Researcher: The design is an antibody Fv against the mRNA interferase HigB from Bacteroidota.

Target: MVIIKQKTLHEYYIKYPEAKIAIAEWASKTESSNWANFMEVKSVFNSVDYVGDNRFVFNIKGNHYRMVAMIFFSVRTVYIRWFGAHSEYEKINVSKI

Starting design: VH: QVQLQESGPGLVKPSETLSLTCTVSGFSISGYYWHWVRQAPGKGLEWLGVIRYSGSTRYNTPFTSRLTISVDTSKNQFSLKLSSVTAADTAVYYCARGKNGNFDHWGQGTLVTVSS VL: EIVLTQSPDFQSVTPKEKVTITCRASQSIDDFAHWYQQKPDQSPKLLIKHVNTLESGIPSRFSGSGSGTDFTLTINSLEAEDAATYYCQQHYKSPVTFGQGTKLEIK

Computed backbone of the complex, before any changes:
């Protein structure tokens, strides 16, 4: 998969230094994958949640952090939409990010 | 074991507000998406809307002006209010748990009749 | 809005026969096609999720196939208890939509 807005990952590394390794692992697995559908995403990230409108929610560093990405399987592209702590994720509207 | 149960008045007068509550047991309402779906007598299934446990909502386009979905996490409940009802709103109303784009748990349904 | 069109609307079938129900989406829904069974006076029951994944507790005579816009539910040896209305559903994009339903009756 091609990850768009990888420089945003650097900003998340600075804001959440304790999550850096887990974010980098997510990015590495995502870039090395060639997902055709949701079940293939779930085979790599078993706890992934699909919330509609191309939006996927990943657990990062166990249950501490959330990554929200849009995935377009036909063009093998992943857009990073949001990253933050679980408590911050509880306050956002995933459909608007 | 997750269980969903609809409750509320079975008869509502035209122009009034239909109000239903879904009680969730055996599972916390937190962390999930909760839907309302209805079925007019002899008709198919119609999606009304969804609420996330945090309070954000999305409504099906025909209902955006009349529909309010709310959640009470302390009671493990979510609710539906549909204003200005007509006979066309007569249906069985279901609550359901959304997971990965599908509905894996449904309430038993409650019939609401809109009549004078 | 993504329209799901089922075929047939109604079918009267003999026990032990193979039954095929189709669902066509107005645009691609990837693998976000799901199937429900609704018996008279009951709530819908999830049968198959993501095209071909059988829900826990569903008999193996039920299967699903398809991709993109064309999806199929198959009952390989119909039993009397399978008399019901069947719906396909998507939530690939909002709003959530269902097919119009396919009613199966036992002959």
């Amino acid at each position: 998969m091609v990850i768009i807005k990888q420089k945003t990952l650097h900003e998340y590394y600075i804001k959440y230094p304790e999550a850096k390794i887990a974010i980098a692992e997510w990015a590495s697995k995502t870039e090395s994958s060639n997902w055709a559908n949701f079940m293939e995403v779930k085979s790599v990230f078993n706890s992934v949640d699909y919330v509609g409108d191309n939006r996927f929610v990943f657990n990062i560093k166990g249950n501490h952090y959330r990554m929200v990405a849009m995935i377009f399987f036909s063009v093998r592209t992943v857009y990073i939409r949001w990253f933050g702590a679980h408590s911050e994720y509880e306050k956002i509207n995933v459909s608007k990010i | 074991q997750v269980q969903l149960q609809e409750s509320g008045p079975g008869l509502v007068k035209p122009s009034e507000t239909l109000s239903l509550t879904c009680t969730v047991s055996g599972f916390s309402i937190s962390g999930y998406y909760w839907h309302w779906v209805r079925q007019a007598p002899g008709k198919g299934l119609e999606w009304l809307g969804v609420i996330r446990y945090s309070g954000s909502t999305r409504y099906n386009t025909p209902f955006t002006s009349r529909l309010t979905i709310s959640v009470d996490t302390s009671k493990n409940q979510f609710s539906l209010k549909l204003s200005s009802v007509t006979a066309a709103d007569t249906a069985v109303y279901y609550c359901a748990r959304g997971k990965n784009g599908n509905f894996d748990h449904w309430g038993q349904g409650t019939l609401v009749t809109v009549s004078s | 809005e993504i329209v799901l069109t089922q075929s047939p609307d109604f079918q009267s079938v003999t026990p032990k026969e193979k039954v095929t129900i189709t669902c066509r989406a107005s645009q691609s829904i990837d693998d976000f096609a799901h199937w429900y069974q609704q018996k008279p006076d009951q709530s819908p029951k999830l049968l198959i999720k993501h095209v071909n994944t059988l829900e826990s507790g569903i008999p193996s005579r039920f299967s699903g196939s398809g991709s993109g816009t064309d999806f199929t539910l198959t009952i390989n040896s119909l039993e009397a208890e399978d008399a019901a209305t069947y719906y396909c559903q998507q939530h690939y994009k909002s709003p959530v939509t269902f097919g119009q339903g396919t009613k199966l009756e036992i002959k």

How does it sit?

Modeller: Every structure and binding verdict here is computed, not measured. H: and L: mark the heavy and light chains, target residues have no prefix, and numbering is sequential along each chain.

L:D31, L:F32, L:H50 and H:N100 gather around F38. H:Y33 rests on V51, while H:R58, L:Y92 and L:S94 engage D53. In CDR-H2, H:R52 and H:Y53 reach the helix carrying Y89 and E90.

Researcher: What does H:Y33H+H:N100H do?

Modeller: Predicted binding is greatly reduced. H:Y33 in CDR-H1 covers V51, and H:N100 in CDR-H3 touches F38 and hydrogen-bonds to the Y50 backbone. The mutant has no reliable placement, so neither histidine can be singled out.

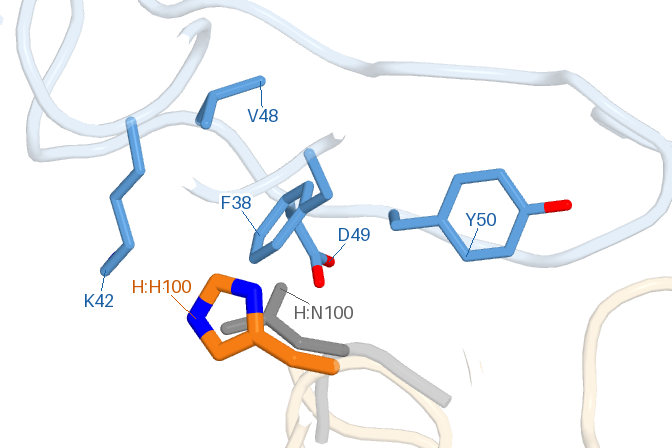
H:N100H on the earlier pose near F38 and Y50, with the old side chain gray, the new orange and target residues blue. Dashes in these pictures mark polar contacts in a single prediction; some don't hold up in repeat predictions, and the text doesn't count them.

Researcher: And H:N100P+L:D30S?

Modeller: It ranks far worse, with no dependable pose. L:D30 in CDR-L1 only grazes F73, so proline is the likelier cause: it removes the amide that bonds to Y50 and may distort the loop.

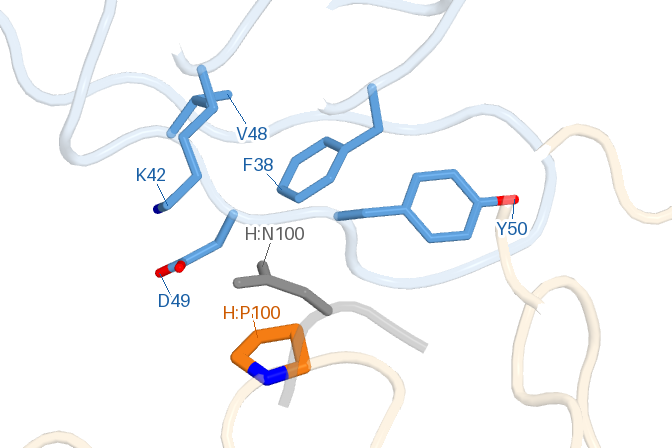
H:N100P beside F38, D49 and Y50.

Researcher: How about H:R52P+L:K93G?

Modeller: The calculation strongly disfavors it. H:R52 lies against Y89 and bonds to the backbones of Y89 and I92, whereas L:K93 in CDR-L3 merely brushes D53 and N54. Losing arginine plausibly matters more, though the new contacts are uncertain.

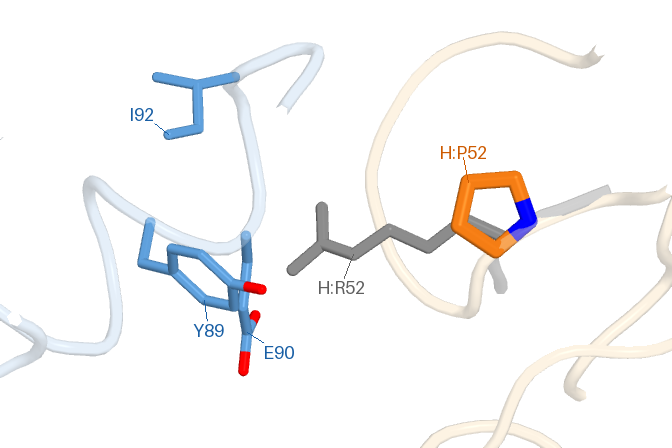
H:R52P on the earlier pose, with Y89, E90 and I92.

Researcher: What happens with L:F32E?

Modeller: It is computed to be highly unfavorable. This CDR-L1 ring nestles among F38, Y50 and F56. Glutamate yields no trustworthy pose, probably because burying a charge among aromatic rings is costly.

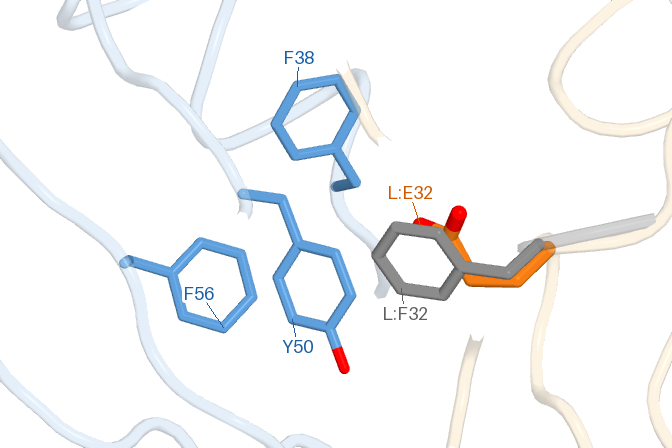
L:F32E on the earlier pose, with F38, Y50 and F56.

Researcher: And H:R52H alone?

Modeller: It ranks much worse and cannot be placed confidently. Histidine is shorter and mostly neutral, so it presumably cannot reproduce arginine's hydrogen bonds to the Y89 and I92 backbones.

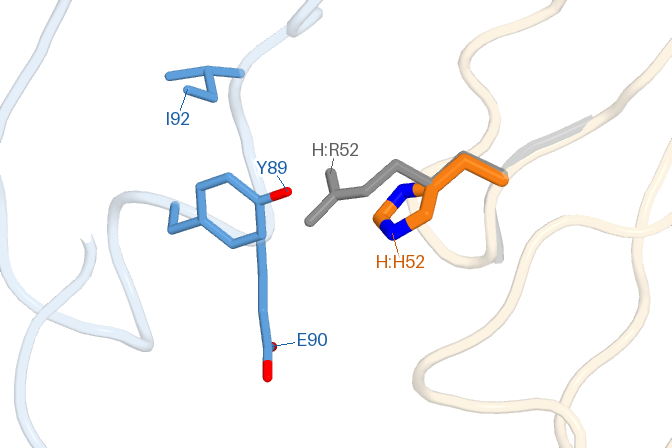
H:R52H on the earlier pose, near Y89 and I92.

Researcher: What about H:S54N+L:D30N?

Modeller: Predicted binding is greatly improved, and this becomes the best design so far. In CDR-H2, H:S54 hardly reaches E90, but H:N54 bonds to the I92 backbone. L:N30 goes from aspartate's glancing contact with F73 to bonding with the A36 backbone and resting on N37. H:R58 loses its hydrogen bond to S95. Amides suit exposed loop backbone because they both donate and accept hydrogen bonds, though the credit cannot be divided between these two.

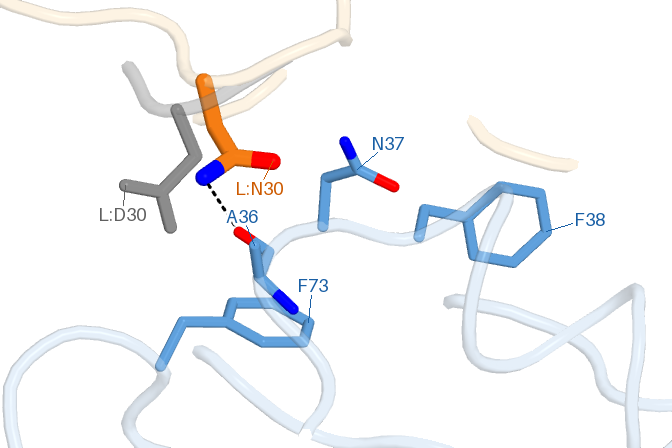
L:D30N with A36, N37 and F73.

Researcher: Building on that, what does H:Y33E+H:N100Y give?

Modeller: A far worse rank. The contacts these positions make with V51, F38 and Y50 give way to a different pose. H:E33 bonds to Y79, while H:Y100 lies against M70, F72 and Y79 and bonds to R81. The added charge or bulk may fit the original site poorly.

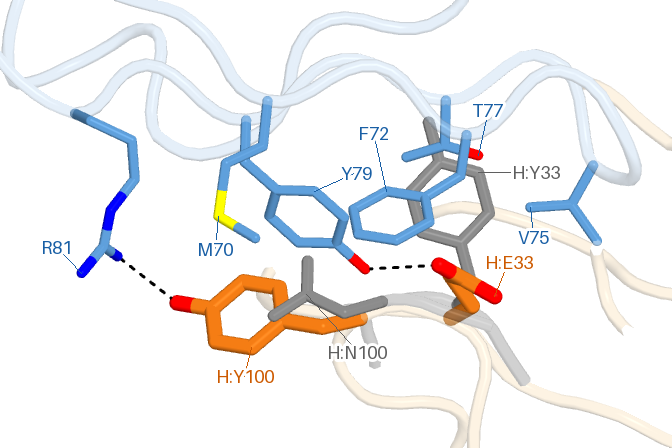
H:Y33E+H:N100Y near M70, F72, Y79 and R81, with the old binder laid onto the new pose.

Researcher: And H:R52S+H:N100P?

Modeller: It is strongly disfavored, and no convincing pose emerges. The side chains that bond to the backbones of I92 and Y50 disappear together, probably loosening two separate anchors.

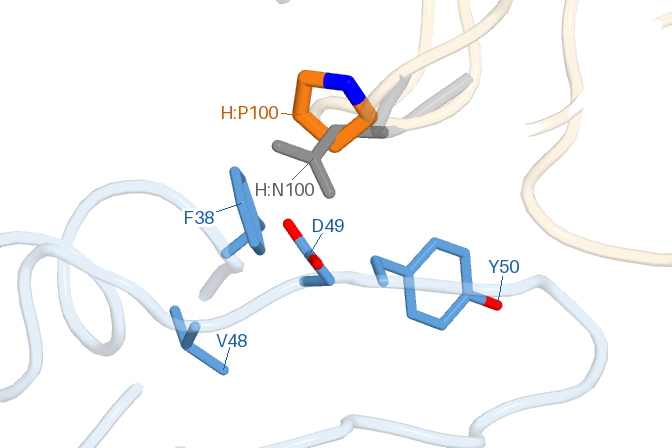
H:N100P with F38, V48, D49 and Y50.

Researcher: How does L:Y92R fare?

Modeller: Predicted binding is sharply reduced. This CDR-L3 tyrosine leans on Y50 and bonds to it through its own backbone. Arginine could in principle keep that bond, so the lost ring or added charge may be responsible, but the mutant's placement is unresolved.

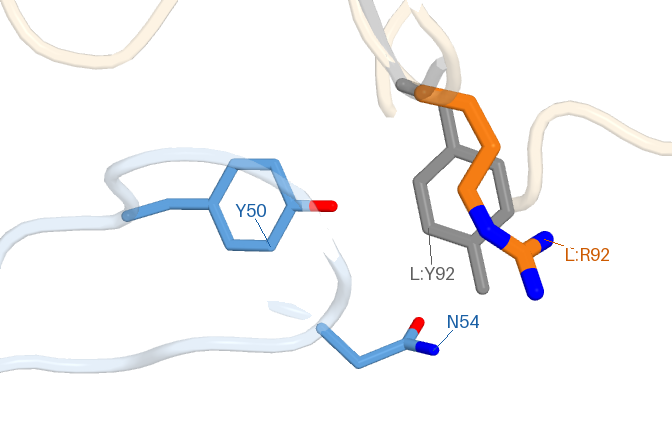
L:Y92R on the earlier pose, beside Y50 and N54.

Researcher: What of H:Y53S?

Modeller: It ranks better and is carried forward. Tyrosine presses against E90, while serine scarcely touches it, and the neighboring H:R52 gains a salt bridge to E90. Removing the ring seems to give the two charges room to pair.

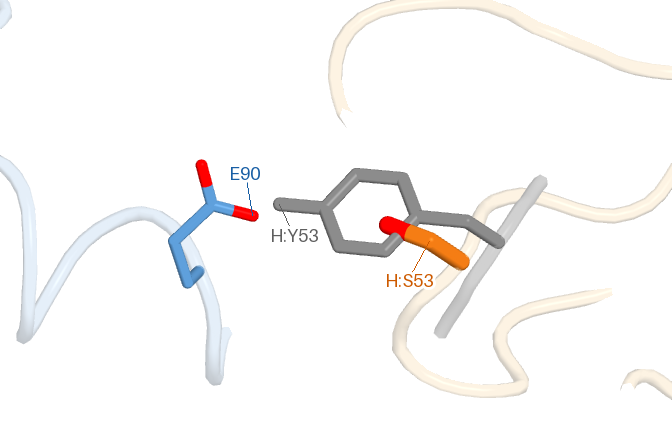
H:Y53S beside E90.

Researcher: And H:N100H by itself?

Modeller: It is computed to be very unfavorable. Histidine still touches F38, but it contacts and hydrogen-bonds to D49 in place of the Y50 backbone. The new bond appears to be a poor substitute.

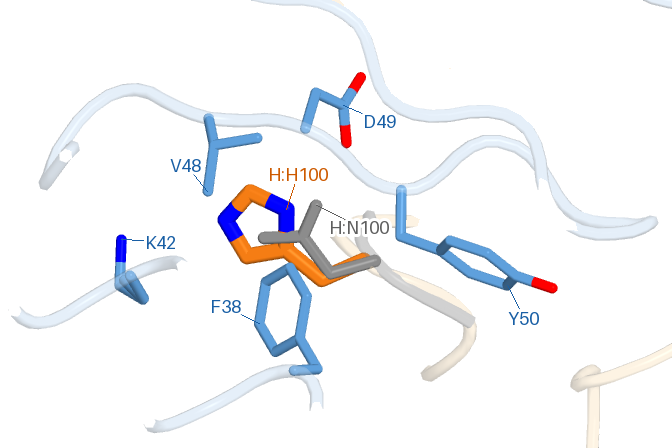
H:N100H with F38, D49 and Y50.

Researcher: What does H:R52Y+H:N100L do?

Modeller: It ranks far below the best design so far. H:Y52 stays against Y89 and hydrogen-bonds to E90, but arginine's salt bridge and backbone bonds are gone. H:L100 touches F38 and D49 without bonding to Y50. Packing apparently cannot make up for the missing polar contacts.

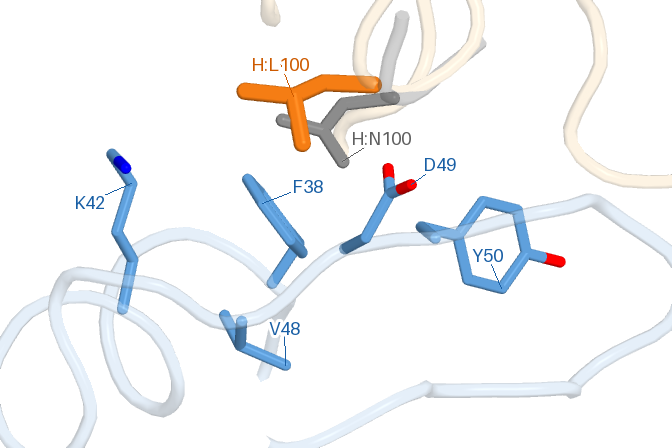
H:N100L near F38, D49 and Y50.

Researcher: How about H:N100D+L:H91F?

Modeller: The calculation favors it, and both mutations are kept. H:D100 retains the F38 contact and the Y50 backbone bond, and adds a salt bridge to K42. It sits near the similarly charged D49, but H:K99 now pairs with D49, which may offset the repulsion. In CDR-L3, L:H91 only skims Y50 and G52, whereas L:F91 settles against G52, where the absence of a side chain can leave room for a ring. Either mutation, or both, could supply the gain.

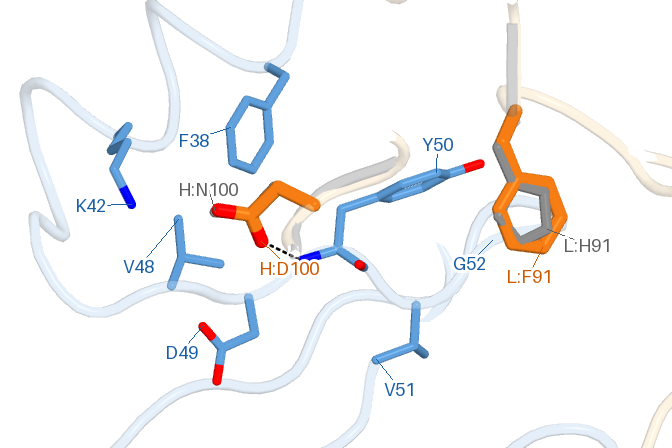
H:N100D+L:H91F with F38, K42, D49, Y50 and G52.

Researcher: And H:N54D+L:N30D?

Modeller: Predicted binding is much reduced, with no reliable pose. In the best design so far, H:N54 bonds to the backbones of E90 and I92, and L:N30 to that of A36. Aspartate has a similar shape, but its charged side chain cannot donate hydrogen bonds to backbone carbonyls, a likely reason for the drop.

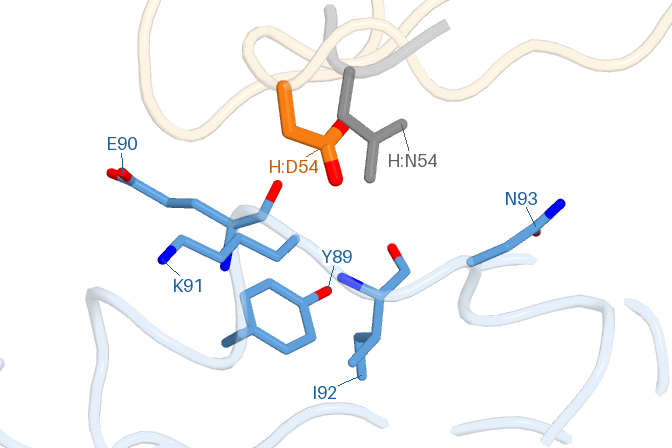
H:N54D near E90, I92 and N93.

Researcher: What happens with H:S56F+H:D100E?

Modeller: It ranks worse. In CDR-H2, H:F56 adds I92 to serine's contact with N93. H:E100 keeps F38 and the K42 salt bridge and bonds to D49 through its own backbone, but loses the Y50 bond. The bridge from H:K99 to D49 and the contact of L:N30 with F73 also vanish. Glutamate may be too long, although its effect is not isolated.

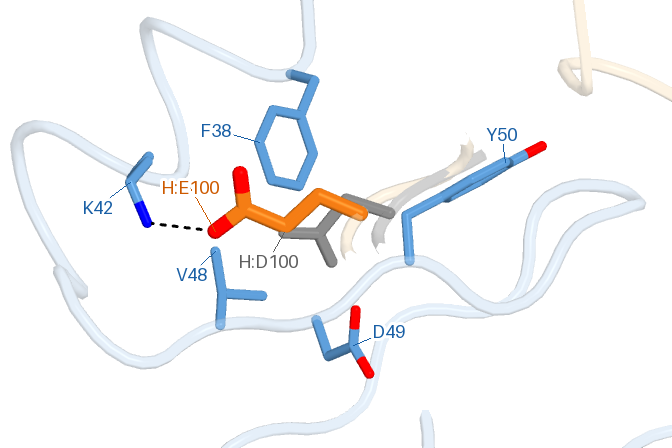
H:D100E with F38, K42, D49 and Y50.

Researcher: Which design is best overall?

Modeller: It carries H:Y53S+H:S54N+H:N100D+L:D30N+L:H91F, ranks far better than the start and has a confidently predicted interface.

Final design: VH: QVQLQESGPGLVKPSETLSLTCTVSGFSISGYYWHWVRQAPGKGLEWLGVIRSNGSTRYNTPFTSRLTISVDTSKNQFSLKLSSVTAADTAVYYCARGKDGNFDHWGQGTLVTVSS VL: EIVLTQSPDFQSVTPKEKVTITCRASQSINDFAHWYQQKPDQSPKLLIKHVNTLESGIPSRFSGSGSGTDFTLTINSLEAEDAATYYCQQFYKSPVTFGQGTKLEIK

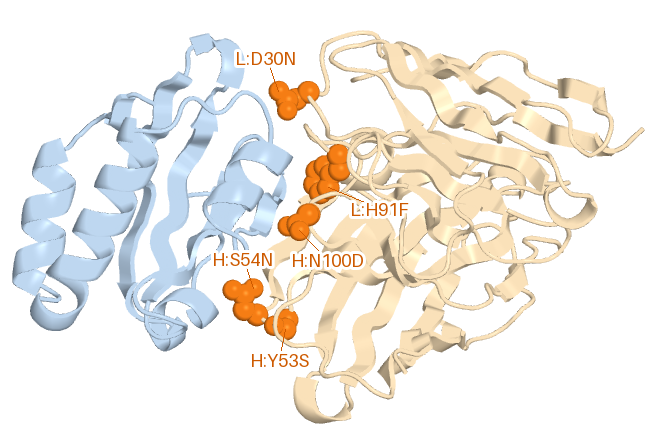
The whole final complex, with the target pale blue, the binder pale orange and side chains that differ from the start as orange spheres.

Researcher: So what does this target want from a binder?

Modeller: The predictions favor aromatic packing surrounded by hydrogen bonds to the target's backbone. L:F32 and L:Y92 cover the patch formed by F38 and Y50, with H:Y33 on V51 and L:F91 on G52. H:R52 supplies a long, positive donor for Y89, E90 and I92, helped by a small neighbor in H:S53. The neutral amides H:N54 and L:N30 are favored as a pair. At H:100, the favored designs have a short asparagine or aspartate that bonds to the Y50 backbone, and aspartate also reaches K42.

The predictions disfavor charged replacements for L:F32 or L:Y92, losing H:R52, and making both amides acidic. Designs with proline or a larger side chain at H:100 also rank worse, even when they gain new contacts.